Design review of an antibody Fv against a Stanieria DUF2007 protein

The starting design was an antibody Fv that settled into no reliable pose on its target, a DUF2007 domain-containing protein from Stanieria. All structures and binding effects described here were computed and would need testing at the bench.

Target sequence, possibly one domain of the protein: MSWITVRMTKARWEAELMQQILAAYDIPSRVIDIGVGIYFGQGSQAALQVHTKNQWTALLLLSSPEDH

Starting design: VH: EVQLVESGGGLVQPGGSLRLSCAASGFTSSSGYVHWVRQAPGKGLEWLGEIDTSNGETDYADSVKGRFTISADTSKNTAYLQMNSLRAEDTAVYYCARQADDYLLGAAAYWGQGTLVTVSS VL: DIQMTQSPSSLSASVGDRVTITCRASQDILSNLAWYQQKPGKAPKLLIYSAKLLLSGVPSRFSGSGSGTDFTLTISSLQPEDFATYYCQQLGSDPKTFGQGTKVEIK

Structure prediction before any mutation:
Amino acid sequence: MSWITVRMTKARWEAELMQQILAAYDIPSRVIDIGVGIYFGQGSQAALQVHTKNQWTALLLLSSPEDH
Amino acid sequence: EVQLVESGGGLVQPGGSLRLSCAASGFTSSSGYVHWVRQAPGKGLEWLGEIDTSNGETDYADSVKGRFTISADTSKNTAYLQMNSLRAEDTAVYYCARQADDYLLGAAAYWGQGTLVTVSS
Amino acid sequence: DIQMTQSPSSLSASVGDRVTITCRASQDILSNLAWYQQKPGKAPKLLIYSAKLLLSGVPSRFSGSGSGTDFTLTISSLQPEDFATYYCQQLGSDPKTFGQGTKVEIK
Repeated sequence: MSWITVRMTKARWEAELMQQILAAYDIPSRVIDIGVGIYFGQGSQAALQVHTKNQWTALLLLSSPEDH
Repeated sequence: EVQLVESGGGLVQPGGSLRLSCAASGFTSSSGYVHWVRQAPGKGLEWLGEIDTSNGETDYADSVKGRFTISADTSKNTAYLQMNSLRAEDTAVYYCARQADDYLLGAAAYWGQGTLVTVSS
Repeated sequence: DIQMTQSPSSLSASVGDRVTITCRASQDILSNLAWYQQKPGKAPKLLIYSAKLLLSGVPSRFSGSGSGTDFTLTISSLQPEDFATYYCQQLGSDPKTFGQGTKVEIK
């Protein structure tokens, strides 16, 4: 089952917050740290990934910040 | 040293079958996605399909669905491409490719050298 | 399926030139795009992933930009070893289609 990136964030904690939103709706996700040369802190970009079958549901859930 | 080596290419008649192998060595994990990609002479790259070696799930391009089957033997760190009902348009160099790490987000950092399959009467 | 259209199909350039190659997806793929370089008789080599992130060891004259449907690979000052064919690949959905390629030739 393929993973697709649905959000890129400037810090890992932002992606982790979105991951918690998806978890509330039972949507599996993973957060991948990305960015060359930043190993020491929260300055690395992150990717939030979901399975391809959930891509549109995840995008919908993440586009409604008033619900959280 | 990380290495992917394809083998099993050769000359085959239309309607025939051939099995390609993709042997991996030097990877720290035997799990991950293995992709098959072909390139017809003088043409571009065509993604054929993939296998998730952690659970055996596969996906295929429409051009080969039903004729080609991807499998893996994790004990041998080897993936396979079984090609059936071969046609002249299947003539190509066949590559296997693999991701390095999750941080490459599905991009294929490792490629084999390719193996030539010629389908001709 | 997502169609990937590269532009141009080929170009001639001199060493030192700035080269720009574009890739258009038929659907929004966010940043799920990779760029590869291929020389004759060789396997493709990954240059850029996630549209704009340079793989370790790739020269800094290579850069990627774009998101959504429109993407660009730029070589800021073409070197003799950069004469090759370049491919984009979308990673947003299966099948993970490639563009048709852009051949960069010596003028």

Binder residues are marked HC (heavy chain) or LC (light chain), and unmarked residues are the target's. Numbering is sequential along each chain.

The first mutant combined HC Y103N in CDR-H3, LC S31V in CDR-L1 and LC G92N in CDR-L3, none of which had an assignable contact beforehand. With these substitutions the binder was predicted to bind better, and the mutant became the current lead. A defined pose emerged: LC V31 rested against T5 and M8, LC N92 hydrogen-bonded to Q55 and through its backbone to T52, and HC N103 grazed R30 and I32. The added nonpolar surface and hydrogen bonds may both have helped, but no substitution was tested alone.

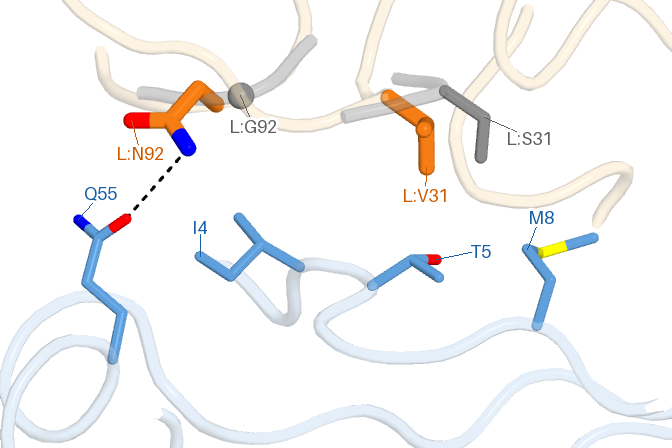
LC G92N and LC S31V near I4, T5, M8 and Q55, with old side chains gray, new ones orange and target residues blue. The close-ups each come from a single predicted structure, whose polar contacts are dashed; the discussion ignores those that don't recur across predictions.

HC Y33K, HC L105F and LC Y49R came next. HC Y33 in CDR-H1 had hydrogen-bonded to the M1 backbone, HC L105 in CDR-H3 had packed against I32 and A47, and framework residue LC Y49 had no lasting contact. Upon these substitutions, the modelled complex formed far less readily. No dependable pose remained, perhaps because of the added positive charge or a ring too bulky for the leucine's site.

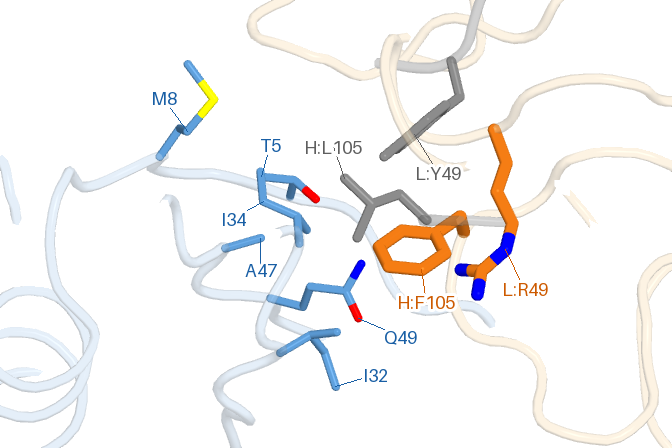
HC L105F and LC Y49R with T5, M8, I32, I34, A47 and Q49.

Another mutant carried HC Y33E, HC N103S and HC L105Y, replacing the residues that met M1, brushed R30 and I32, and packed against I32 and A47, respectively. The set amounted to a downgrade in predicted binding. The pose again became uncertain. An aromatic residue at HC 105 was common to this mutant and the previous one, which made it a suspect without isolating it.

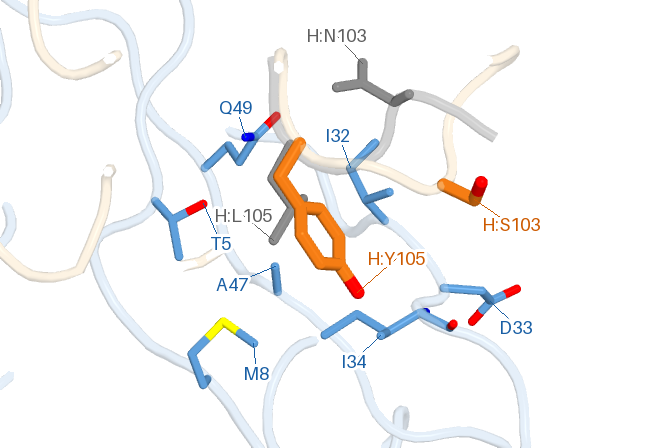
HC L105Y and HC N103S, overlaid on the earlier pose, with T5, M8, I32, D33, I34, A47 and Q49.

HC S31D changed a CDR-H1 serine that had no persistent contact. Predicted binding afterwards was about the same, and the current lead was kept. The aspartate found no partner either, so its charge probably lay too far away to matter.

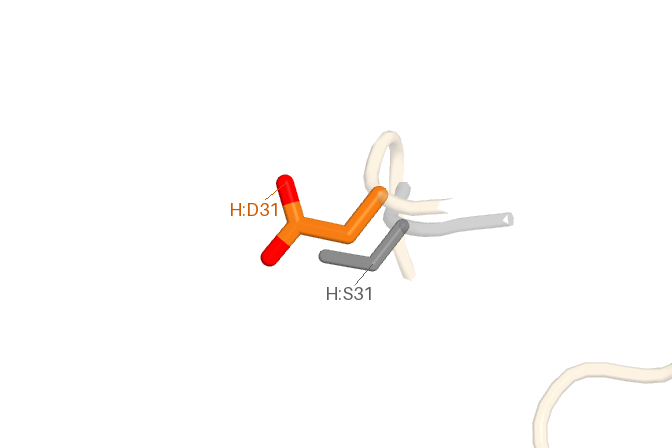
HC S31D, with no target residue close enough to draw.

LC L30P, LC V31A and LC N92V were made together. In CDR-L1, LC L30 had leaned on V6 and L59 and LC V31 on T5 and M8, while LC N92 had bonded to T52 and Q55. Relative to the current lead, computed binding deteriorated sharply. The mutant could not be placed reliably. It had shrunk the nonpolar side chains and removed the amide that reached Q55, and proline may also have distorted the loop.

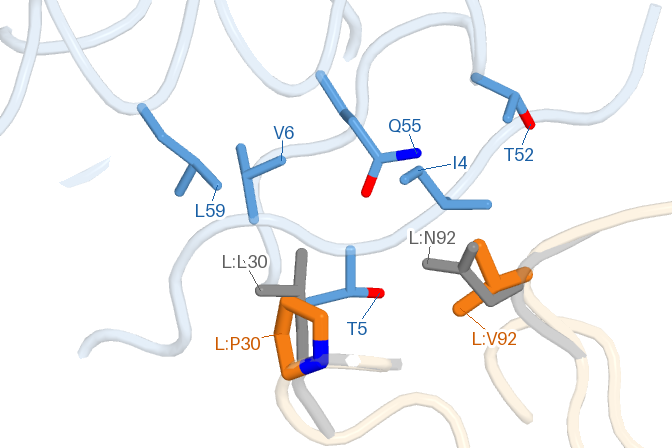
LC L30P and LC N92V, overlaid on the earlier pose, with I4, T5, V6, T52, Q55 and L59.

LC N92D then altered the asparagine that bonded to T52 and Q55 on its own. All told, this mutant was expected to bind more weakly. It had no settled pose. Aspartate has nearly the same shape but is charged and cannot donate a side-chain hydrogen bond, which suggested a preference for the neutral amide.

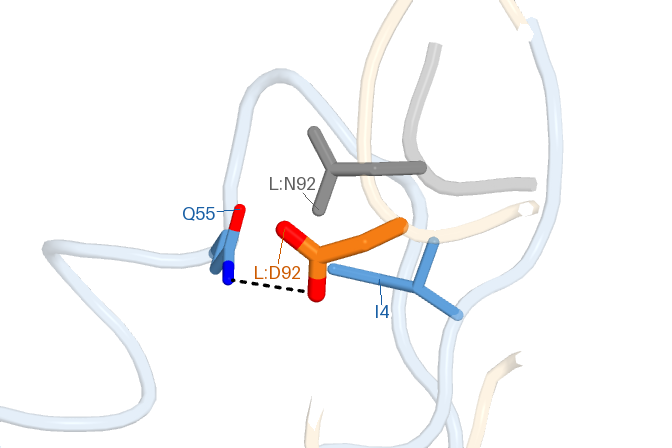
LC N92D beside I4 and Q55.

HC Y33E was tried again, now with HC D59L in CDR-H2 and LC P95V in CDR-L3. Of the old residues, only the tyrosine had a steady contact, its bond to the M1 backbone. With these substitutions the binder was predicted to bind far better, and all were carried into the current lead. HC L59 only skimmed S2, and HC E33 and LC V95 made no lasting contact.

The gains appeared elsewhere. LC D94 now packed against M1 and bonded to the S2 backbone, and HC L105 reached I34, while LC V31 lost T5 and LC L53 lost I34. Removing the proline may have let neighbouring LC D94 settle against the start of the target chain, though credit could not be divided. The tyrosine's hydrogen bond was evidently dispensable in this combination.

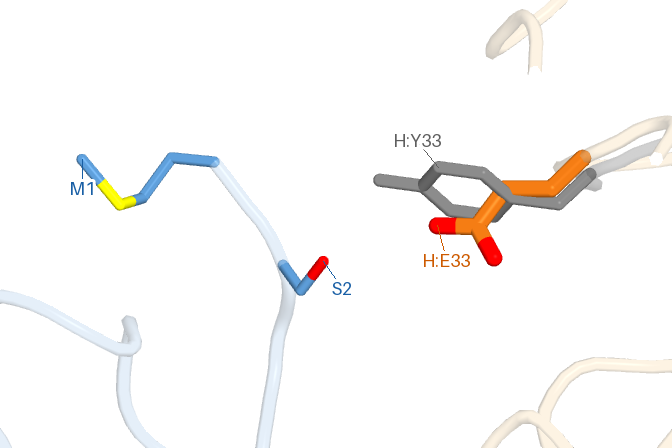
HC Y33E near M1 and S2.

HC E50H replaced a CDR-H2 glutamate that lay just within reach of S2. Upon this substitution, the modelled complex formed less readily. Histidine made the same faint contact, so the contacts did not explain the loss.

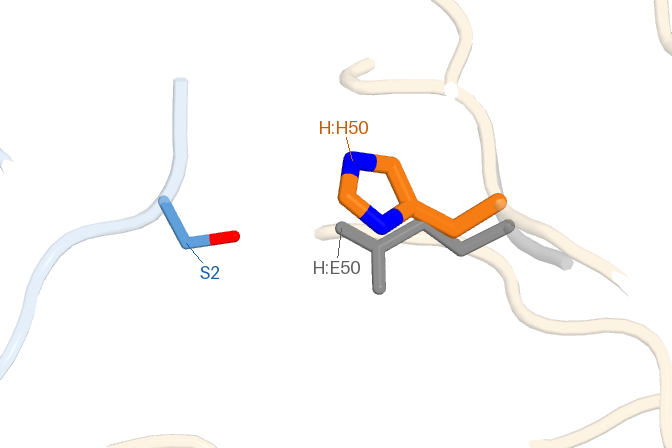
HC E50H beside S2.

HC L105V shortened the leucine that covered I32, I34 and A47. It proved a large downgrade to predicted binding. Valine only brushed T5, I34, A47 and Q49 and no longer met I32. LC V31 picked up packing with M8 and LC L53 with I34, but LC D94 lost its packing with M1. Together with the aromatic mutants, this suggested a hydrophobic patch that suited leucine's particular reach and shape.

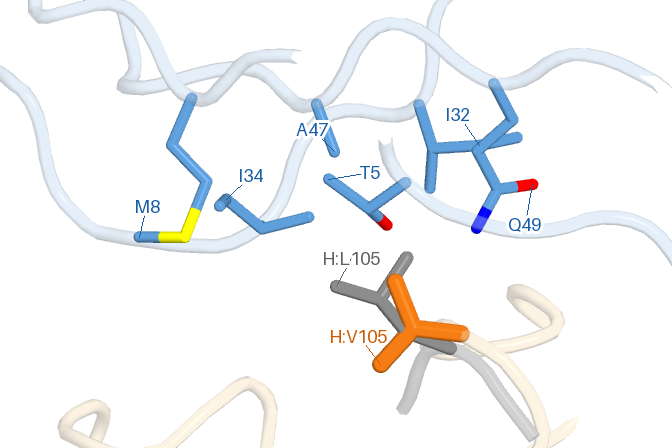
HC L105V with T5, M8, I32, I34, A47 and Q49.

HC E57F changed the CDR-H2 glutamate that hydrogen-bonded to the M1 backbone. Predicted binding afterwards was greatly reduced. No trustworthy pose was found. Phenylalanine cannot accept that bond, and it may also have forfeited an attraction to the target's positively charged amino terminus.

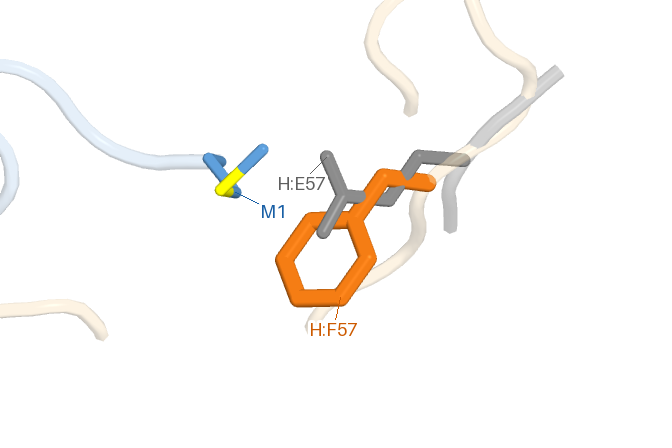
HC E57F beside M1.

LC L30F enlarged the leucine that rested on V6 and L59. Relative to the current lead, computed binding improved, and this mutant took its place. The ring gave up L59 and lay along the strand at T5, V6, R7 and M8. LC N32 gained a hydrogen bond to T5 and HC L59 packed against M1, while LC N92 lost its bond to Q55. A broad, flat side chain probably covered the strand more fully than leucine could.

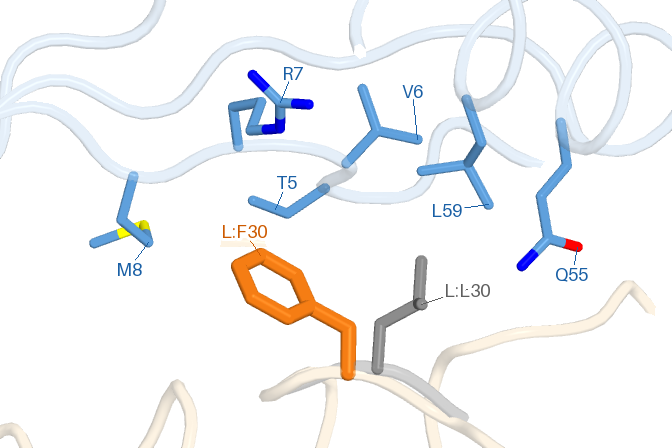
LC L30F with T5, V6, R7, M8, Q55 and L59.

HC D101E lengthened a CDR-H3 aspartate with no regular target contact. All told, the mutant was expected to bind about as well, and it was not adopted. Glutamate kept the charge and likewise stayed clear of the target.

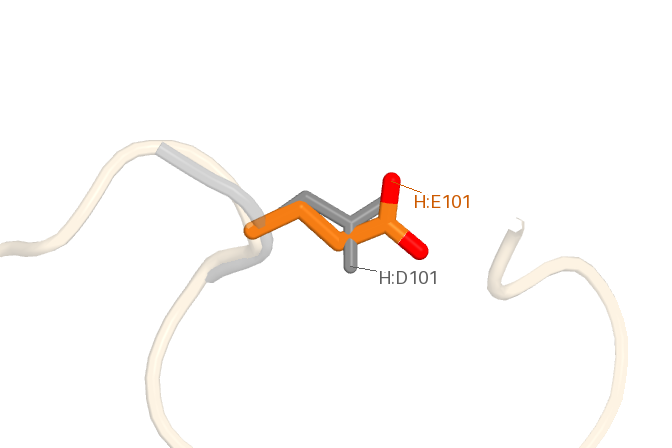
HC D101E, with no target residue near enough to show.

LC S93V replaced a CDR-L3 serine that lightly touched S2, I4 and T52. With this substitution the binder was predicted to bind worse. Valine touched the same residues just as lightly, so the contacts offered no explanation. Its branching may have disturbed the loop beside LC D94.

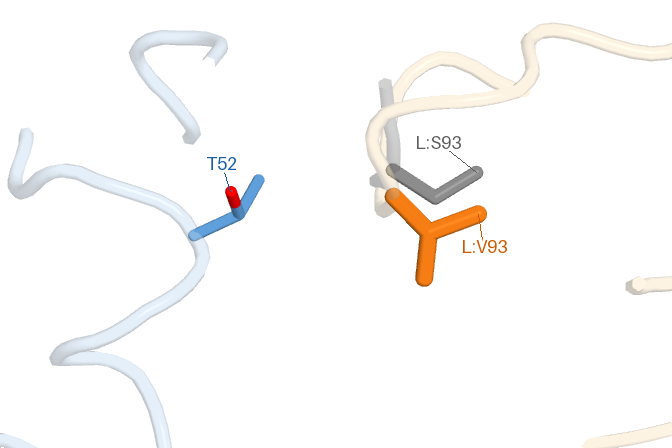
LC S93V beside T52.

LC N32K changed the CDR-L1 asparagine that packed against T5 and hydrogen-bonded to both its backbone and side chain. Upon this substitution, the modelled complex formed far less readily. The pose was no longer well defined. A compact amide can both donate and accept hydrogen bonds, whereas the long, charged lysine only donates and probably could not reproduce that fit.

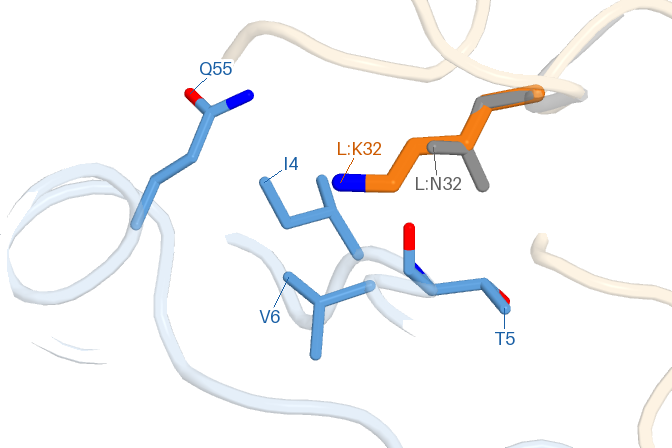
LC N32K, overlaid on the earlier pose, with I4, T5, V6 and Q55.

HC L105R, LC V31K and LC D94N were combined. HC L105 had covered I32, I34 and A47, and LC V31 had grazed M8. LC D94 had packed against M1 and T52 and hydrogen-bonded to T52 and to the side chain and backbone of S2. The set was a major downgrade to predicted binding. No stable placement emerged. Bringing charges to nonpolar surfaces and neutralising the aspartate were both plausible causes.

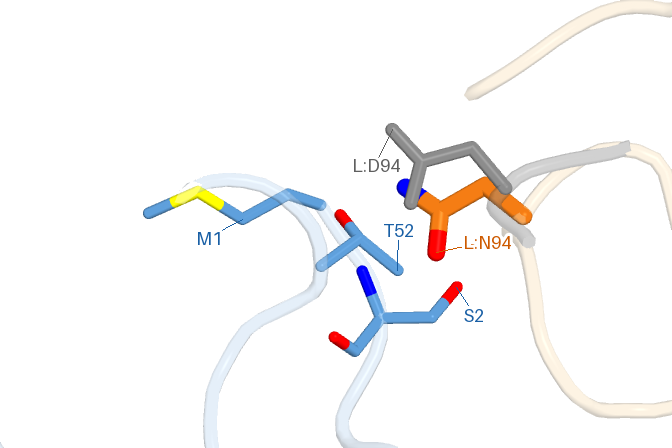
LC D94N, overlaid on the earlier pose, with M1, S2 and T52.

HC E57I, LC N92L and LC D94H were also made together. They replaced the glutamate bonded to M1, the asparagine now only brushing I4, T52 and Q55, and the aspartate holding M1, S2 and T52. Predicted binding afterwards was much reduced. This mutant also lacked a reliable pose. Removing both carboxylates from around M1 and S2 was a likely cause, consistent with HC E57F, although the substitutions were not separated.

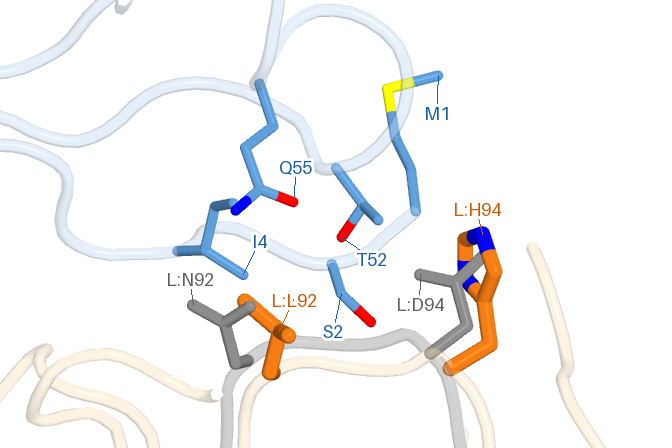
LC D94H and LC N92L with M1, S2, I4, T52 and Q55.

LC F30I replaced the ring lying along T5, V6, R7 and M8. Relative to the current lead, computed binding deteriorated steeply. Isoleucine returned to V6 and L59, as leucine had. LC N92 regained its bond to Q55, but LC N32 lost a bond to T5 and HC L59 lost its packing with M1. This reversal suggested that the ring's shape mattered beyond hydrophobicity alone.

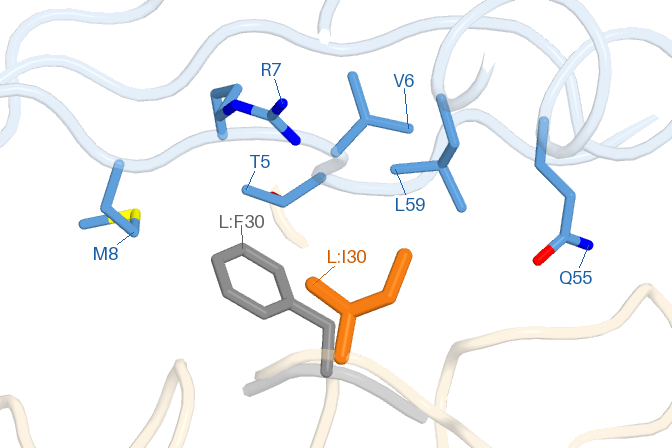
LC F30I with T5, V6, R7, M8, Q55 and L59.

The best design overall was the LC L30F mutant, which also carried HC Y33E, D59L and Y103N and LC S31V, G92N and P95V. It had a confidently modelled interface and was predicted to bind far better than the start.

Final design: VH: EVQLVESGGGLVQPGGSLRLSCAASGFTSSSGEVHWVRQAPGKGLEWLGEIDTSNGETLYADSVKGRFTISADTSKNTAYLQMNSLRAEDTAVYYCARQADDNLLGAAAYWGQGTLVTVSS VL: DIQMTQSPSSLSASVGDRVTITCRASQDIFVNLAWYQQKPGKAPKLLIYSAKLLLSGVPSRFSGSGSGTDFTLTISSLQPEDFATYYCQQLNSDVKTFGQGTKVEIK

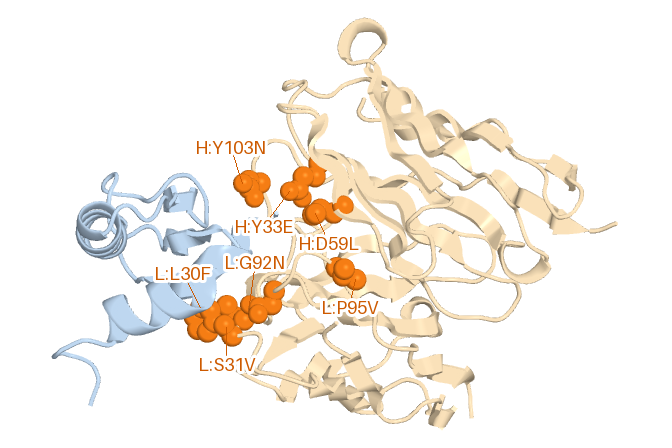
The whole final complex, with the target pale blue, the binder pale orange and side chains that differ from the start as orange spheres.

The predictions favored a binder that gripped the start of the target chain and the hydrophobic patch at I32, I34 and A47. Around M1 and S2, they favored carboxylates at HC 57 and LC 94, supported by HC L59 against M1 and a hydrogen bond from LC K96 to S2. Along T5 to M8, they favored an aromatic ring at LC 30 and a small amide at LC 32. On the patch, they favored leucine at HC 105, with HC N103 alongside I32.

The predictions disfavored a shorter residue at HC 105, an aliphatic one at LC 30, lysine at LC 32 and phenylalanine at HC 57. Aromatic or charged residues at HC 105 and replacements of LC D94 also fared poorly, though only in combinations. HC E50, LC N92 and LC S93 were best left alone despite their light contacts, while the substitutions tried at HC 31 and HC 101 made little predicted difference.